An antibody Fv against a MarR family transcriptional regulator from Rhodospirillaceae

The target, a MarR family transcriptional regulator: MPPPLPTTPVPALVLPQQRLLLQLVAMSGDIAVTHTAPSSILWRTLDECVAQRWVDRTEISPGVYKVTLRPRGRAIARAEEAGAPPGADT
The starting binder, heavy and light variable domains: VH: QVQLVQSGAEVKKPGSSVKVSCKASGGSLSNLVVSWVRQAPGQGLEWMGGILPLYGKTNYAQKFQGRVTITADESTSTAYMELSSLRSEDTAVYYCARLPEKEEGSDRSVWGKGTTVTVSS VL: QSVLTQPPSVSAAPGQKVTISCSGSSSNIGLNYVSWYQQLPGTAPKLLIYDDNKRPSGIPDRFSGSKSGTSATLGITGLQTGDEADYYCGTDDASLPYGQVFGGGTKLTVL

Here is the predicted structure of the unmutated complex.
Amino acid sequence: MPPPLPTTPVPALVLPQQRLLLQLVAMSGDIAVTHTAPSSILWRTLDECVAQRWVDRTEISPGVYKVTLRPRGRAIARAEEAGAPPGADT
Amino acid sequence: QVQLVQSGAEVKKPGSSVKVSCKASGGSLSNLVVSWVRQAPGQGLEWMGGILPLYGKTNYAQKFQGRVTITADESTSTAYMELSSLRSEDTAVYYCARLPEKEEGSDRSVWGKGTTVTVSS
Amino acid sequence: QSVLTQPPSVSAAPGQKVTISCSGSSSNIGLNYVSWYQQLPGTAPKLLIYDDNKRPSGIPDRFSGSKSGTSATLGITGLQTGDEADYYCGTDDASLPYGQVFGGGTKLTVL
């Protein structure tokens, strides 16, 4: 029998551009994005966050998507915010 | 309307490998995670692993790490799951599925019909 | 042993209401939306509820979901004999990128 798995989850790696996107949505509220070239860095970052189920991406008109945080994505944005230097409170 | 079409039932001997296919019909795999979930007879659902085909990113449940390999071929819209070193307790129905994501709504959360793999000597 | 805890079985008469519980932890139900699946005998699971309480197209409103803290509940009213099935909760966990952890399943018998 293999040893039991650890009871504490291993934190998922969050890339800088992913964290920035999550923080933007947390600070600004829902954002709207348009579909750009499929290989753009923005769209790849969004694809990855959607795949991790950190955000929802909903088409609100042809080629335009609303991005909203899911609870896990909000927790990620807040964890980095808590560890960063104090910024302007807006 | 997307459907996931899986390969047919397999009977295997202990120690061998099985490779199950999952083809998307009526759509593409490339921008959504494809998961593999198995269910032993009379048992519950167990997530084995998944792949984000557009970027080739995979993750596996710890229980299957080292024995499972998940791949995808975007040109044929087909994902594959290979399980090696089969044991009798690997006898199960193996499903491919897209688990719930709000991006495309619940109607793109779909399960294949399952592939029965029987491991016996 | 399932990560999420469900009762192994529930039963009620036709026309009645039943609830099925799903208990987890802060790393799964507490931080993530819950889905519910119906599995009729010999078939693949079918999504009943996503995002804690939303119904996919084609699921009647007698199926409902709710969540409080680290527990989720599936409610079924107006029970029909066709509701006899196994029911699973599922949700993300920080340890399973791309995947879900599942409950052990609840067998619903309509008597």
């Amino acid at each position: 029998m293999p040893p039991p798995l650890p009871t504490t989850p291993v934190p998922a790696l969050v890339l800088p551009q992913q964290r920035l996107l999550l923080q933007l949505v947390a600070m600004s509220g829902d954002i709207a994005v348009t579909h750009t070239a499929p290989s753009s860095i923005l769209w790849r970052t969004l694809d990855e966050c959607v795949a991790q189920r950190w955000v929802d991406r909903t088409e609100i008109s042809p080629g335009v998507y609303k991005v909203t945080l899911r609870p896990r994505g909000r927790a990620i944005a807040r964890a980095e915010e808590a560890g960063a230097p104090p910024g302007a409170d807006t | 309307q997307v459907q996931l079409v899986q390969s047919g039932a397999e009977v295997k001997k202990p120690g061998s490998s099985v490779k199950v296919s999952c083809k998307a019909s009526g759509g593409s795999l490339s921008n959504l995670v494809v998961s593999w979930v198995r269910q032993a007879p009379g048992q519950g659902l167990e997530w084995m692993g998944g792949i984000l085909p557009l970027y080739g990113k995979t993750n596996y449940a710890q229980k299957f790490q080292g024995r499972v390999t998940i791949t995808a071929d975007e040109s044929t819209s087909t994902a594959y799951m290979e399980l090696s070193s089969l044991r009798s307790e690997d006898t199960a129905v193996y499903y491919c599925a897209r688990l719930p994501e709000k991006e495309e709504g619940s109607d793109r959360s779909v399960w294949g019909k399952g592939t029965t793999v029987t491991v016996s000597s | 042993q399932s990560v999420l805890t469900q009762p192994p079985s529930v039963s009620a008469a036709p026309g009645q209401k039943v609830t099925i519980s799903c208990s987890g932890s802060s790393s799964n139900i507490g931080l993530n939306y819950v889905s519910w699946y119906q599995q009729l005998p010999g078939t693949a699971p079918k999504l009943l509820i996503y995002d804690d309480n939303k119904r996919p197209s084609g699921i009647p409103d007698r199926f409902s979901g709710s969540k409080s803290g680290t527990s989720a509940t599936l409610g079924i009213t107006g029970l029909q004999t066709g509701d006899e099935a196994d029911y699973y909760c599922g949700t993300d966990d920080a340890s399973l990128p791309y995947g879900q952890v599942f409950g052990g399943g609840t067998k619903l018998t309509v008597l």

Binder residues carry the prefix H: for the heavy chain or L: for the light chain, and are numbered sequentially along each chain. Residues without a prefix belong to the target. No laboratory measurement stands behind this account: the structures and the binding outcomes alike are computed predictions.

The starting design sits on a strongly charged surface. Acidic D47, E48 and D56 lie among basic R44, R53, R57, R70 and R72, with small, nonpolar A51 between them. H:V33, H:L52 and L:Y98 rest on A51. H:Y55 contacts R44 and hydrogen-bonds to D47, while H:K57 forms a salt bridge with E48. On the light chain, L:Y33 covers R70 and P71, L:D51 pairs with R70, and L:D92 pairs with R53.

Q: Would the mutant with changes H:L52F and L:L31V be predicted to engage the target better than the best design so far?

A: Yes, it is predicted to bind better, and it becomes the best design so far. H:52 is in CDR-H2, where leucine touches only A51. Phenylalanine still covers A51 and also reaches D47 and E48, probably because its side chain is larger. L:31, in CDR-L1, keeps its backbone hydrogen bond with R72, and valine adds side-chain contact there. Nearby, H:L54 now rests on D47, L:A94 meets R72, and L:Y98 hydrogen-bonds to E48. The two changes come together, so their shares can't be separated.

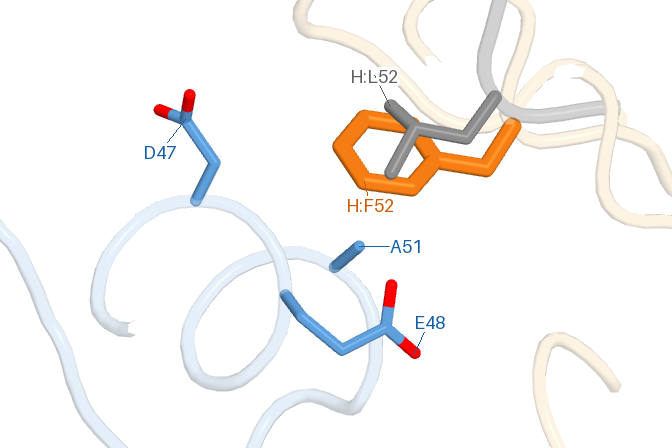
Close-up of H:L52F near target residues D47, E48 and A51, with the old side chain gray, the new one orange and the target's residues blue. These views use one predicted model apiece and draw its polar contacts as dashes; a bond that most other predictions lack is treated as absent in the text.

Q: Quick sanity check on H:F52A with L:Y33R: predicted gain, loss or wash?

A: Loss, and a large one by prediction; the best design so far stays. H:F52 covers A51, D47 and E48, and alanine offers far less surface for that job. L:Y33, in CDR-L1, lies against R70 and P71. Arginine there brings a positive charge close to R70, which may be repelled. The model finds no reliable pose for this mutant, so there are no new contacts to read, and the blame can't be divided between the changes.

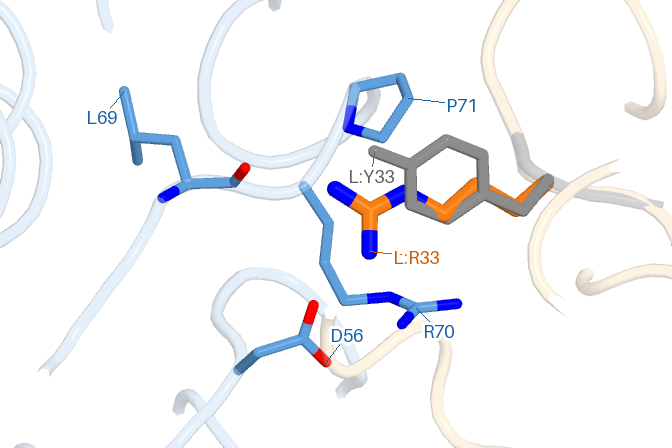
Close-up of L:Y33R, laid onto the earlier design's pose, with target residues D56, L69, R70 and P71.

Q: Can you tell me whether H:E104D together with L:Y33R improves or worsens predicted binding to the target?

A: It worsens it, by a wide margin in the prediction, and the best design so far is kept. H:E104 is in CDR-H3 and has no lasting contact with the target; aspartate keeps its negative charge. L:Y33 does have a role, covering R70 and P71, and arginine again sets like charge near R70. That makes L:Y33R the likelier culprit, though the pair doesn't prove it. Once more, no trustworthy pose emerges to show what replaces the lost contacts.

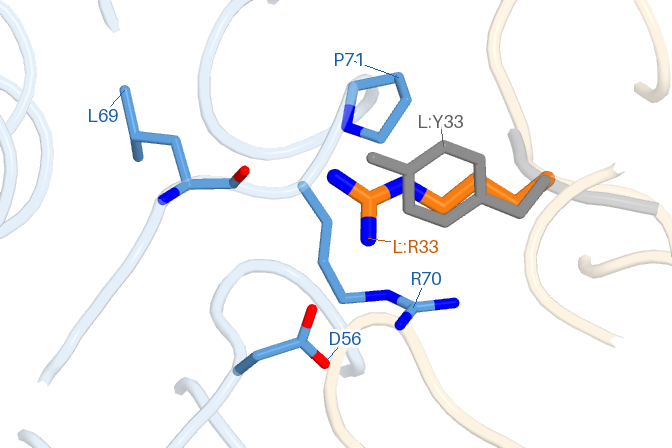
Close-up of L:Y33R, laid onto the earlier design's pose, with target residues D56, L69, R70 and P71.

Q: Is the mutant carrying H:Y55F and H:K57D worth synthesizing if the goal is tighter binding?

A: No, it is predicted to bind far worse, so the best design so far is unchanged. Both positions are in CDR-H2. H:Y55 lies against R44 and D47 and hydrogen-bonds to D47; phenylalanine keeps the ring but loses the hydroxyl. H:K57 pairs with E48, and aspartate reverses its charge, so a likely problem is acid facing acid. The mutant has no dependable modelled pose, and the effects of the changes can't be told apart.

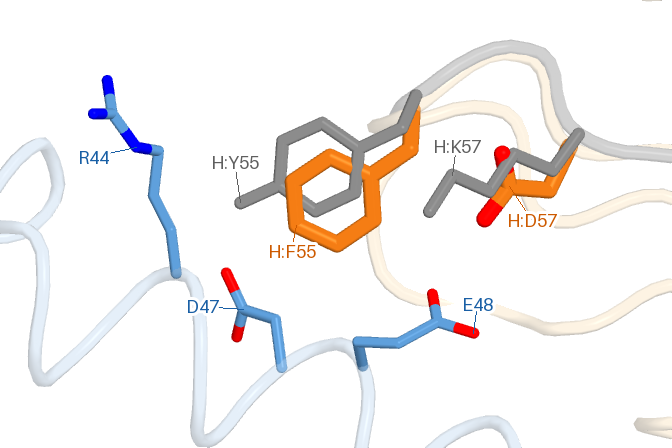
Close-up of H:Y55F and H:K57D, laid onto the earlier design's pose, with target residues R44, D47 and E48.

Q: With respect to the target, is the mutant with H:Y55L and L:Y33F predicted to bind more tightly than the best design so far?

A: No; predicted binding is much weaker, and the best design so far stands. At H:55, leucine is nonpolar and has neither the ring that lies against R44 and D47 nor a hydroxyl to hydrogen-bond with D47. At L:33, phenylalanine is the milder change, keeping the ring that covers R70 and P71 and dropping only the hydroxyl. The loss of tyrosine's polar, aromatic character at H:55 is a plausible cause, but the pair doesn't isolate it, and the model gives no reliable pose.

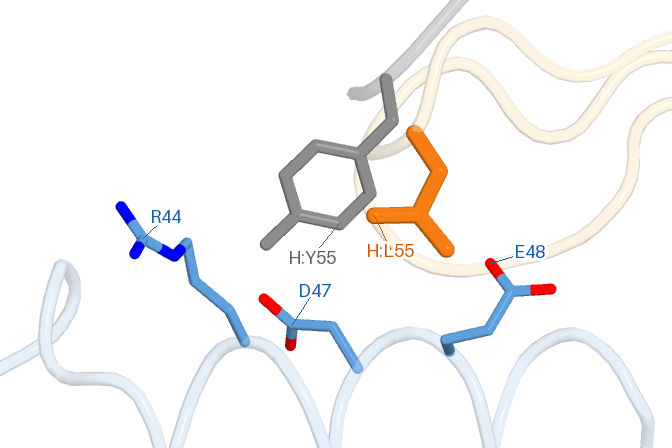
Close-up of H:Y55L, laid onto the earlier design's pose, with target residues R44, D47 and E48.

Q: Would the mutant with H:L54K and L:L96S be preferred, by prediction, over the best design so far for engaging the target?

A: Yes, it is predicted to bind better, and it takes over as the best design so far. H:L54, in CDR-H2, rests on D47 through a nonpolar side chain. Lysine keeps that contact and adds a salt bridge, a natural match for an acidic residue. L:96, in CDR-L3, has no lasting target contact before or after. There are costs: L:Y98 loses its contacts with E48, L:G99 loses its backbone hydrogen bond to R53, and H:K57 now sits near like-charged R44. The new salt bridge is the likeliest source of the gain, though L:L96S isn't tested alone.

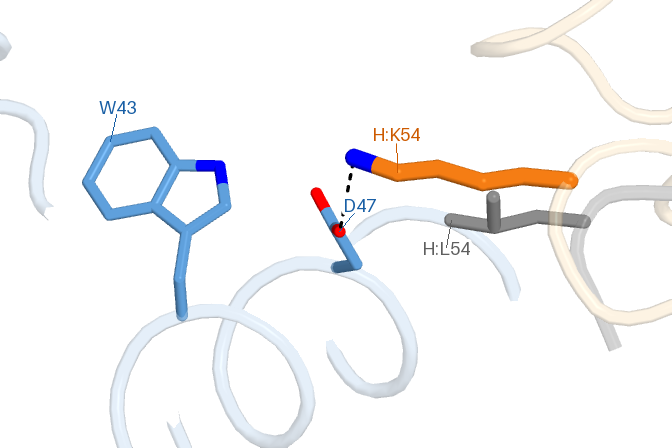
Close-up of H:L54K with target residues W43 and D47.

Q: Quick sanity check on H:S106Q with L:P97N: predicted gain, loss or wash?

A: Wash; predicted binding is about the same, and the best design so far is not replaced. H:106, in CDR-H3, has no lasting target contact with either residue. L:P97, in CDR-L3, only grazes Q52. Asparagine, being polar, hydrogen-bonds to Q52 and to the backbone of L13, and also rests on A12 and Q52. The pose shifts as well. The contacts don't explain why these additions bring no predicted benefit.

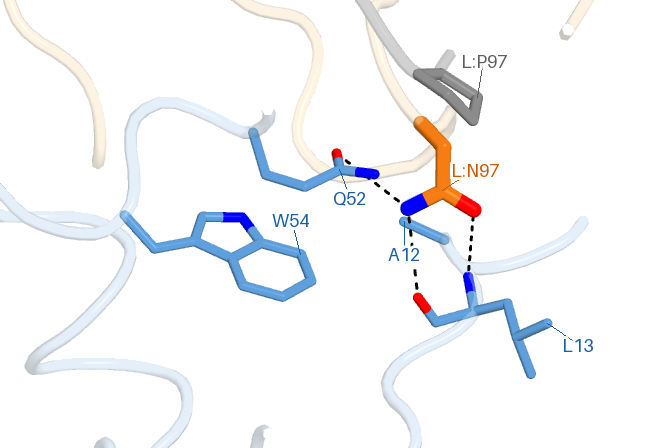
Close-up of L:P97N with target residues A12, L13, Q52 and W54.

Q: Can you tell me whether H:E101Q together with L:P97N improves or worsens predicted binding to the target?

A: Neither; it looks neutral by prediction, and the best design so far remains. H:E101, in CDR-H3, makes only slight contact with R53. Glutamine gives up the negative charge, yet lies against V50 and R53 and hydrogen-bonds through its side chain to the backbone of V50. L:N97 again hydrogen-bonds to Q52 and the backbone of L13. Here too, the extra contacts leave the ranking unmoved, and nothing in them says why.

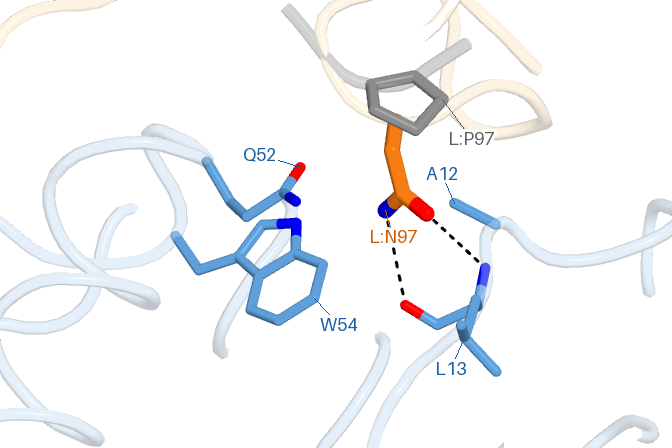
Close-up of L:P97N with target residues A12, L13, Q52 and W54.

Q: Is the mutant carrying H:K57Y and H:E101Q worth synthesizing if the goal is tighter binding?

A: Yes, likely worth it: it is predicted to bind better, and it becomes the best design so far. H:K57 sits near R44, a clash of like charges. Tyrosine is neutral, hydrogen-bonds to both R44 and E48, and lies against T8, V10, P11 and E48, which suits its mix of aromatic ring and hydroxyl. H:Q101 contacts R53 and hydrogen-bonds to the backbone of V50 and V55. The pose shifts, and the backbones of H:G56 and H:T58 now hydrogen-bond with T8, while H:T58 also touches T7. Because H:E101Q is neutral alongside L:P97N, H:K57Y looks like the main contributor, but this pair alone doesn't settle it.

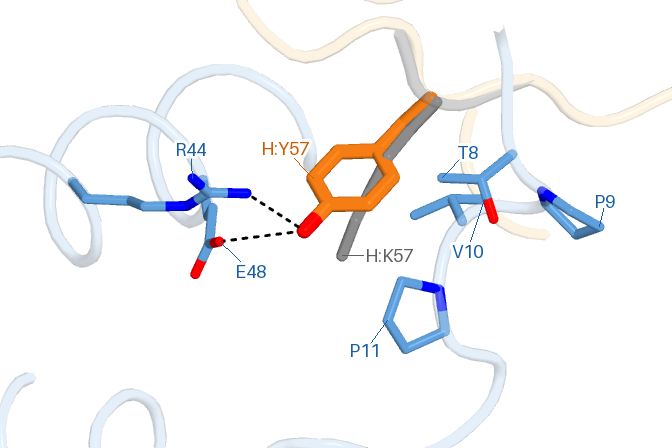
Close-up of H:K57Y, with the old binder laid onto the new pose, and target residues T8, P9, V10, P11, R44 and E48.

Q: With respect to the target, is the mutant with H:G56V and L:D92S predicted to bind more tightly than the best design so far?

A: No; predicted binding is far weaker, and the best design so far carries on. H:G56, in CDR-H2, forms a backbone hydrogen bond with T8, and valine puts a bulkier side chain at that spot. L:D92, in CDR-L3, forms a salt bridge with R53, which uncharged serine can't do. That lost charge pairing probably hurts, but the share owed to H:G56V is unknown, and no dependable pose is available to help.

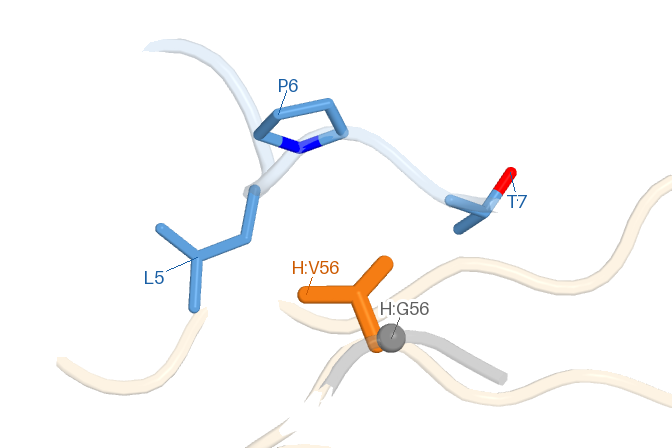
Close-up of H:G56V, laid onto the earlier design's pose, with target residues L5, P6 and T7.

Q: Would the mutant with H:F52P and L:Y98S be preferred, by prediction, over the best design so far for engaging the target?

A: No, the reference is predicted to bind far better and keeps its place. H:F52 rests on D47 and A51, while L:Y98, in CDR-L3, covers V10, A51 and Q52. Proline at H:52 makes no lasting target contact, and serine at L:98 has only a faint one with R72. The binder also settles into a different pose. Both changes remove an aromatic side chain, which probably leaves the area around A51 poorly covered; which matters more can't be said.

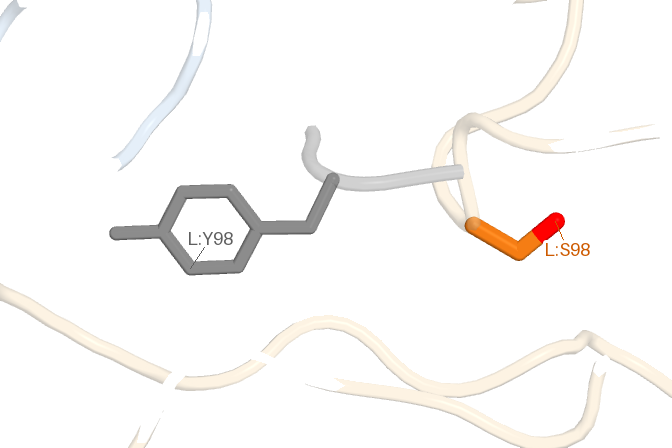
Close-up of L:Y98S, with the old binder laid onto the new pose; no target residue is close enough to be drawn.

Q: Quick sanity check on H:F52L with H:Y57K: predicted gain, loss or wash?

A: Loss, a plain one by prediction, so the best design so far stays. Leucine at H:52 keeps A51 but lets go of D47. Lysine at H:57 makes a salt bridge with E48, yet sits near like-charged R44 and gives up tyrosine's contacts with T8, V10 and P11. H:K54 no longer rests on D47, and the backbone hydrogen bonds from H:G56 to T8 and from H:T58 to V10 disappear. A single salt bridge apparently doesn't make up for the lost aromatic surface, though the two changes remain entangled.

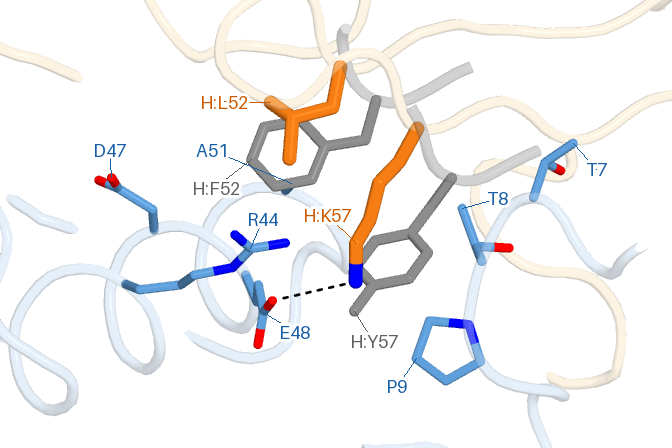
Close-up of H:Y57K and H:F52L with target residues T7, T8, P9, R44, D47, E48 and A51.

Q: Can you tell me whether H:F52L together with H:Y57E improves or worsens predicted binding to the target?

A: It worsens it, according to the prediction, and the best design so far holds. Glutamate at H:57 reverses the lysine situation: it pairs with R44 but sits near like-charged E48. Contacts with T8, V10 and P11 go, as do the backbone hydrogen bonds from H:G56 and H:T58 to T8. H:L52 touches A51 and E48, and H:K54 loses its contact with D47. L:P97 gains L13, and L:Y98 gains a backbone hydrogen bond to Q52. With R44 and E48 side by side, either charge at H:57 probably meets one friend and one foe.

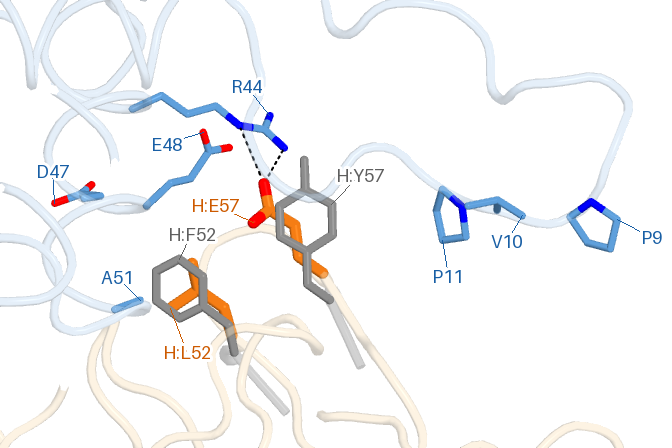
Close-up of H:Y57E and H:F52L with target residues P9, V10, P11, R44, D47, E48 and A51.

Q: Is the mutant carrying H:Y57K and L:V31L worth synthesizing if the goal is tighter binding?

A: No, it is predicted to bind worse, and the best design so far is retained. H:K57 again pairs with E48 near like-charged R44, without tyrosine's reach to T8, V10 and P11. L:L31 keeps the backbone hydrogen bond with R72 but loses the side-chain contact. The pose shifts, and H:G56 and H:T58 lose their contacts with T7 and T8. H:F52 is untouched here, so a loss with lysine at H:57 doesn't depend on changing H:52; L:V31L may still contribute.

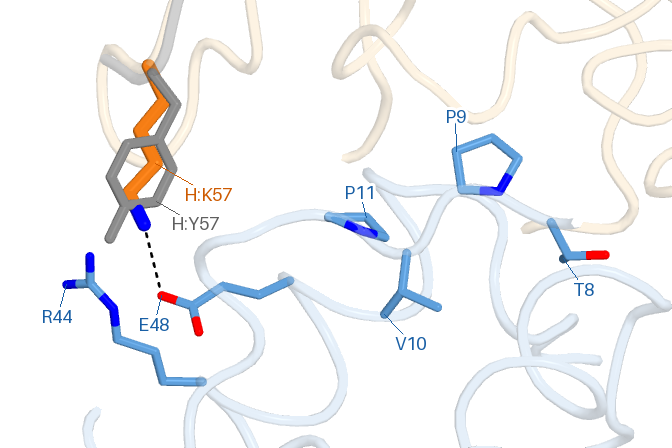
Close-up of H:Y57K with target residues T8, P9, V10, P11, R44 and E48.

Q: With respect to the target, is the mutant with H:Y57T and L:S96N predicted to bind more tightly than the best design so far?

A: No; predicted binding is far weaker, and the best design so far is not displaced. Threonine keeps a hydroxyl but is much smaller than tyrosine and has no ring, and it makes no lasting target contact. The pose shifts, and the contacts of H:G56 and H:T58 with T7 and T8 vanish. L:96 has no lasting contact as either serine or asparagine, so the loss more likely comes from H:57, although the pair leaves some doubt.

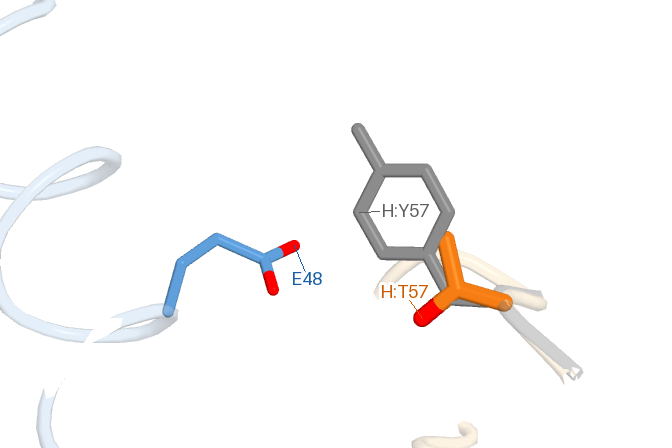
Close-up of H:Y57T, with the old binder laid onto the new pose, and target residue E48.

The overall best is the mutant that brings in H:K57Y and H:E101Q on top of H:L52F, H:L54K, L:L31V and L:L96S. It is predicted to bind far better than the starting design.

The best design, heavy and light variable domains: VH: QVQLVQSGAEVKKPGSSVKVSCKASGGSLSNLVVSWVRQAPGQGLEWMGGIFPKYGYTNYAQKFQGRVTITADESTSTAYMELSSLRSEDTAVYYCARLPQKEEGSDRSVWGKGTTVTVSS VL: QSVLTQPPSVSAAPGQKVTISCSGSSSNIGVNYVSWYQQLPGTAPKLLIYDDNKRPSGIPDRFSGSKSGTSATLGITGLQTGDEADYYCGTDDASSPYGQVFGGGTKLTVL

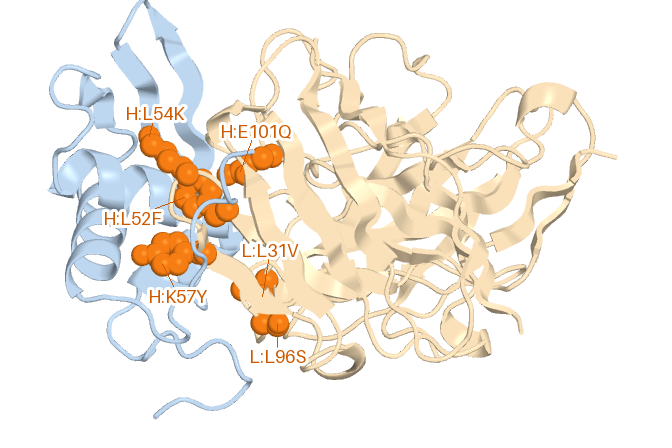
The whole final complex, with the target pale blue, the binder pale orange, and the side chains that differ from the start shown as orange spheres.

What does this target want from a binder? The predictions favor a CDR-H2 that combines aromatic surface with well-placed charge. At H:57 they favor tyrosine, which meets T8, V10 and P11 while hydrogen-bonding to R44 and E48. Lysine, glutamate and threonine all fall behind it, though always alongside another change. At H:52 they favor phenylalanine over A51 and D47; alanine, proline and leucine appear only in losing pairs. At H:54, lysine suits acidic D47. At H:55, tyrosine is the safe choice, since phenylalanine and leucine both come with large predicted losses, again in pairs.

On the light chain, the predictions favor keeping tyrosine at L:33 against R70 and P71, and avoiding arginine there. They also favor keeping aspartate at L:92 to pair with R53 and tyrosine at L:98 over V10, A51 and Q52, each judged from one paired mutant. Valine at L:31 looks slightly safer than leucine, but its effect is never isolated. L:97 tolerates asparagine without a predicted gain, a reminder that added hydrogen bonds don't guarantee tighter predicted binding.

The main things to avoid are small side chains where an aromatic one covers the target, and a charge placed without regard to its neighbors, because acids and arginines lie close together here.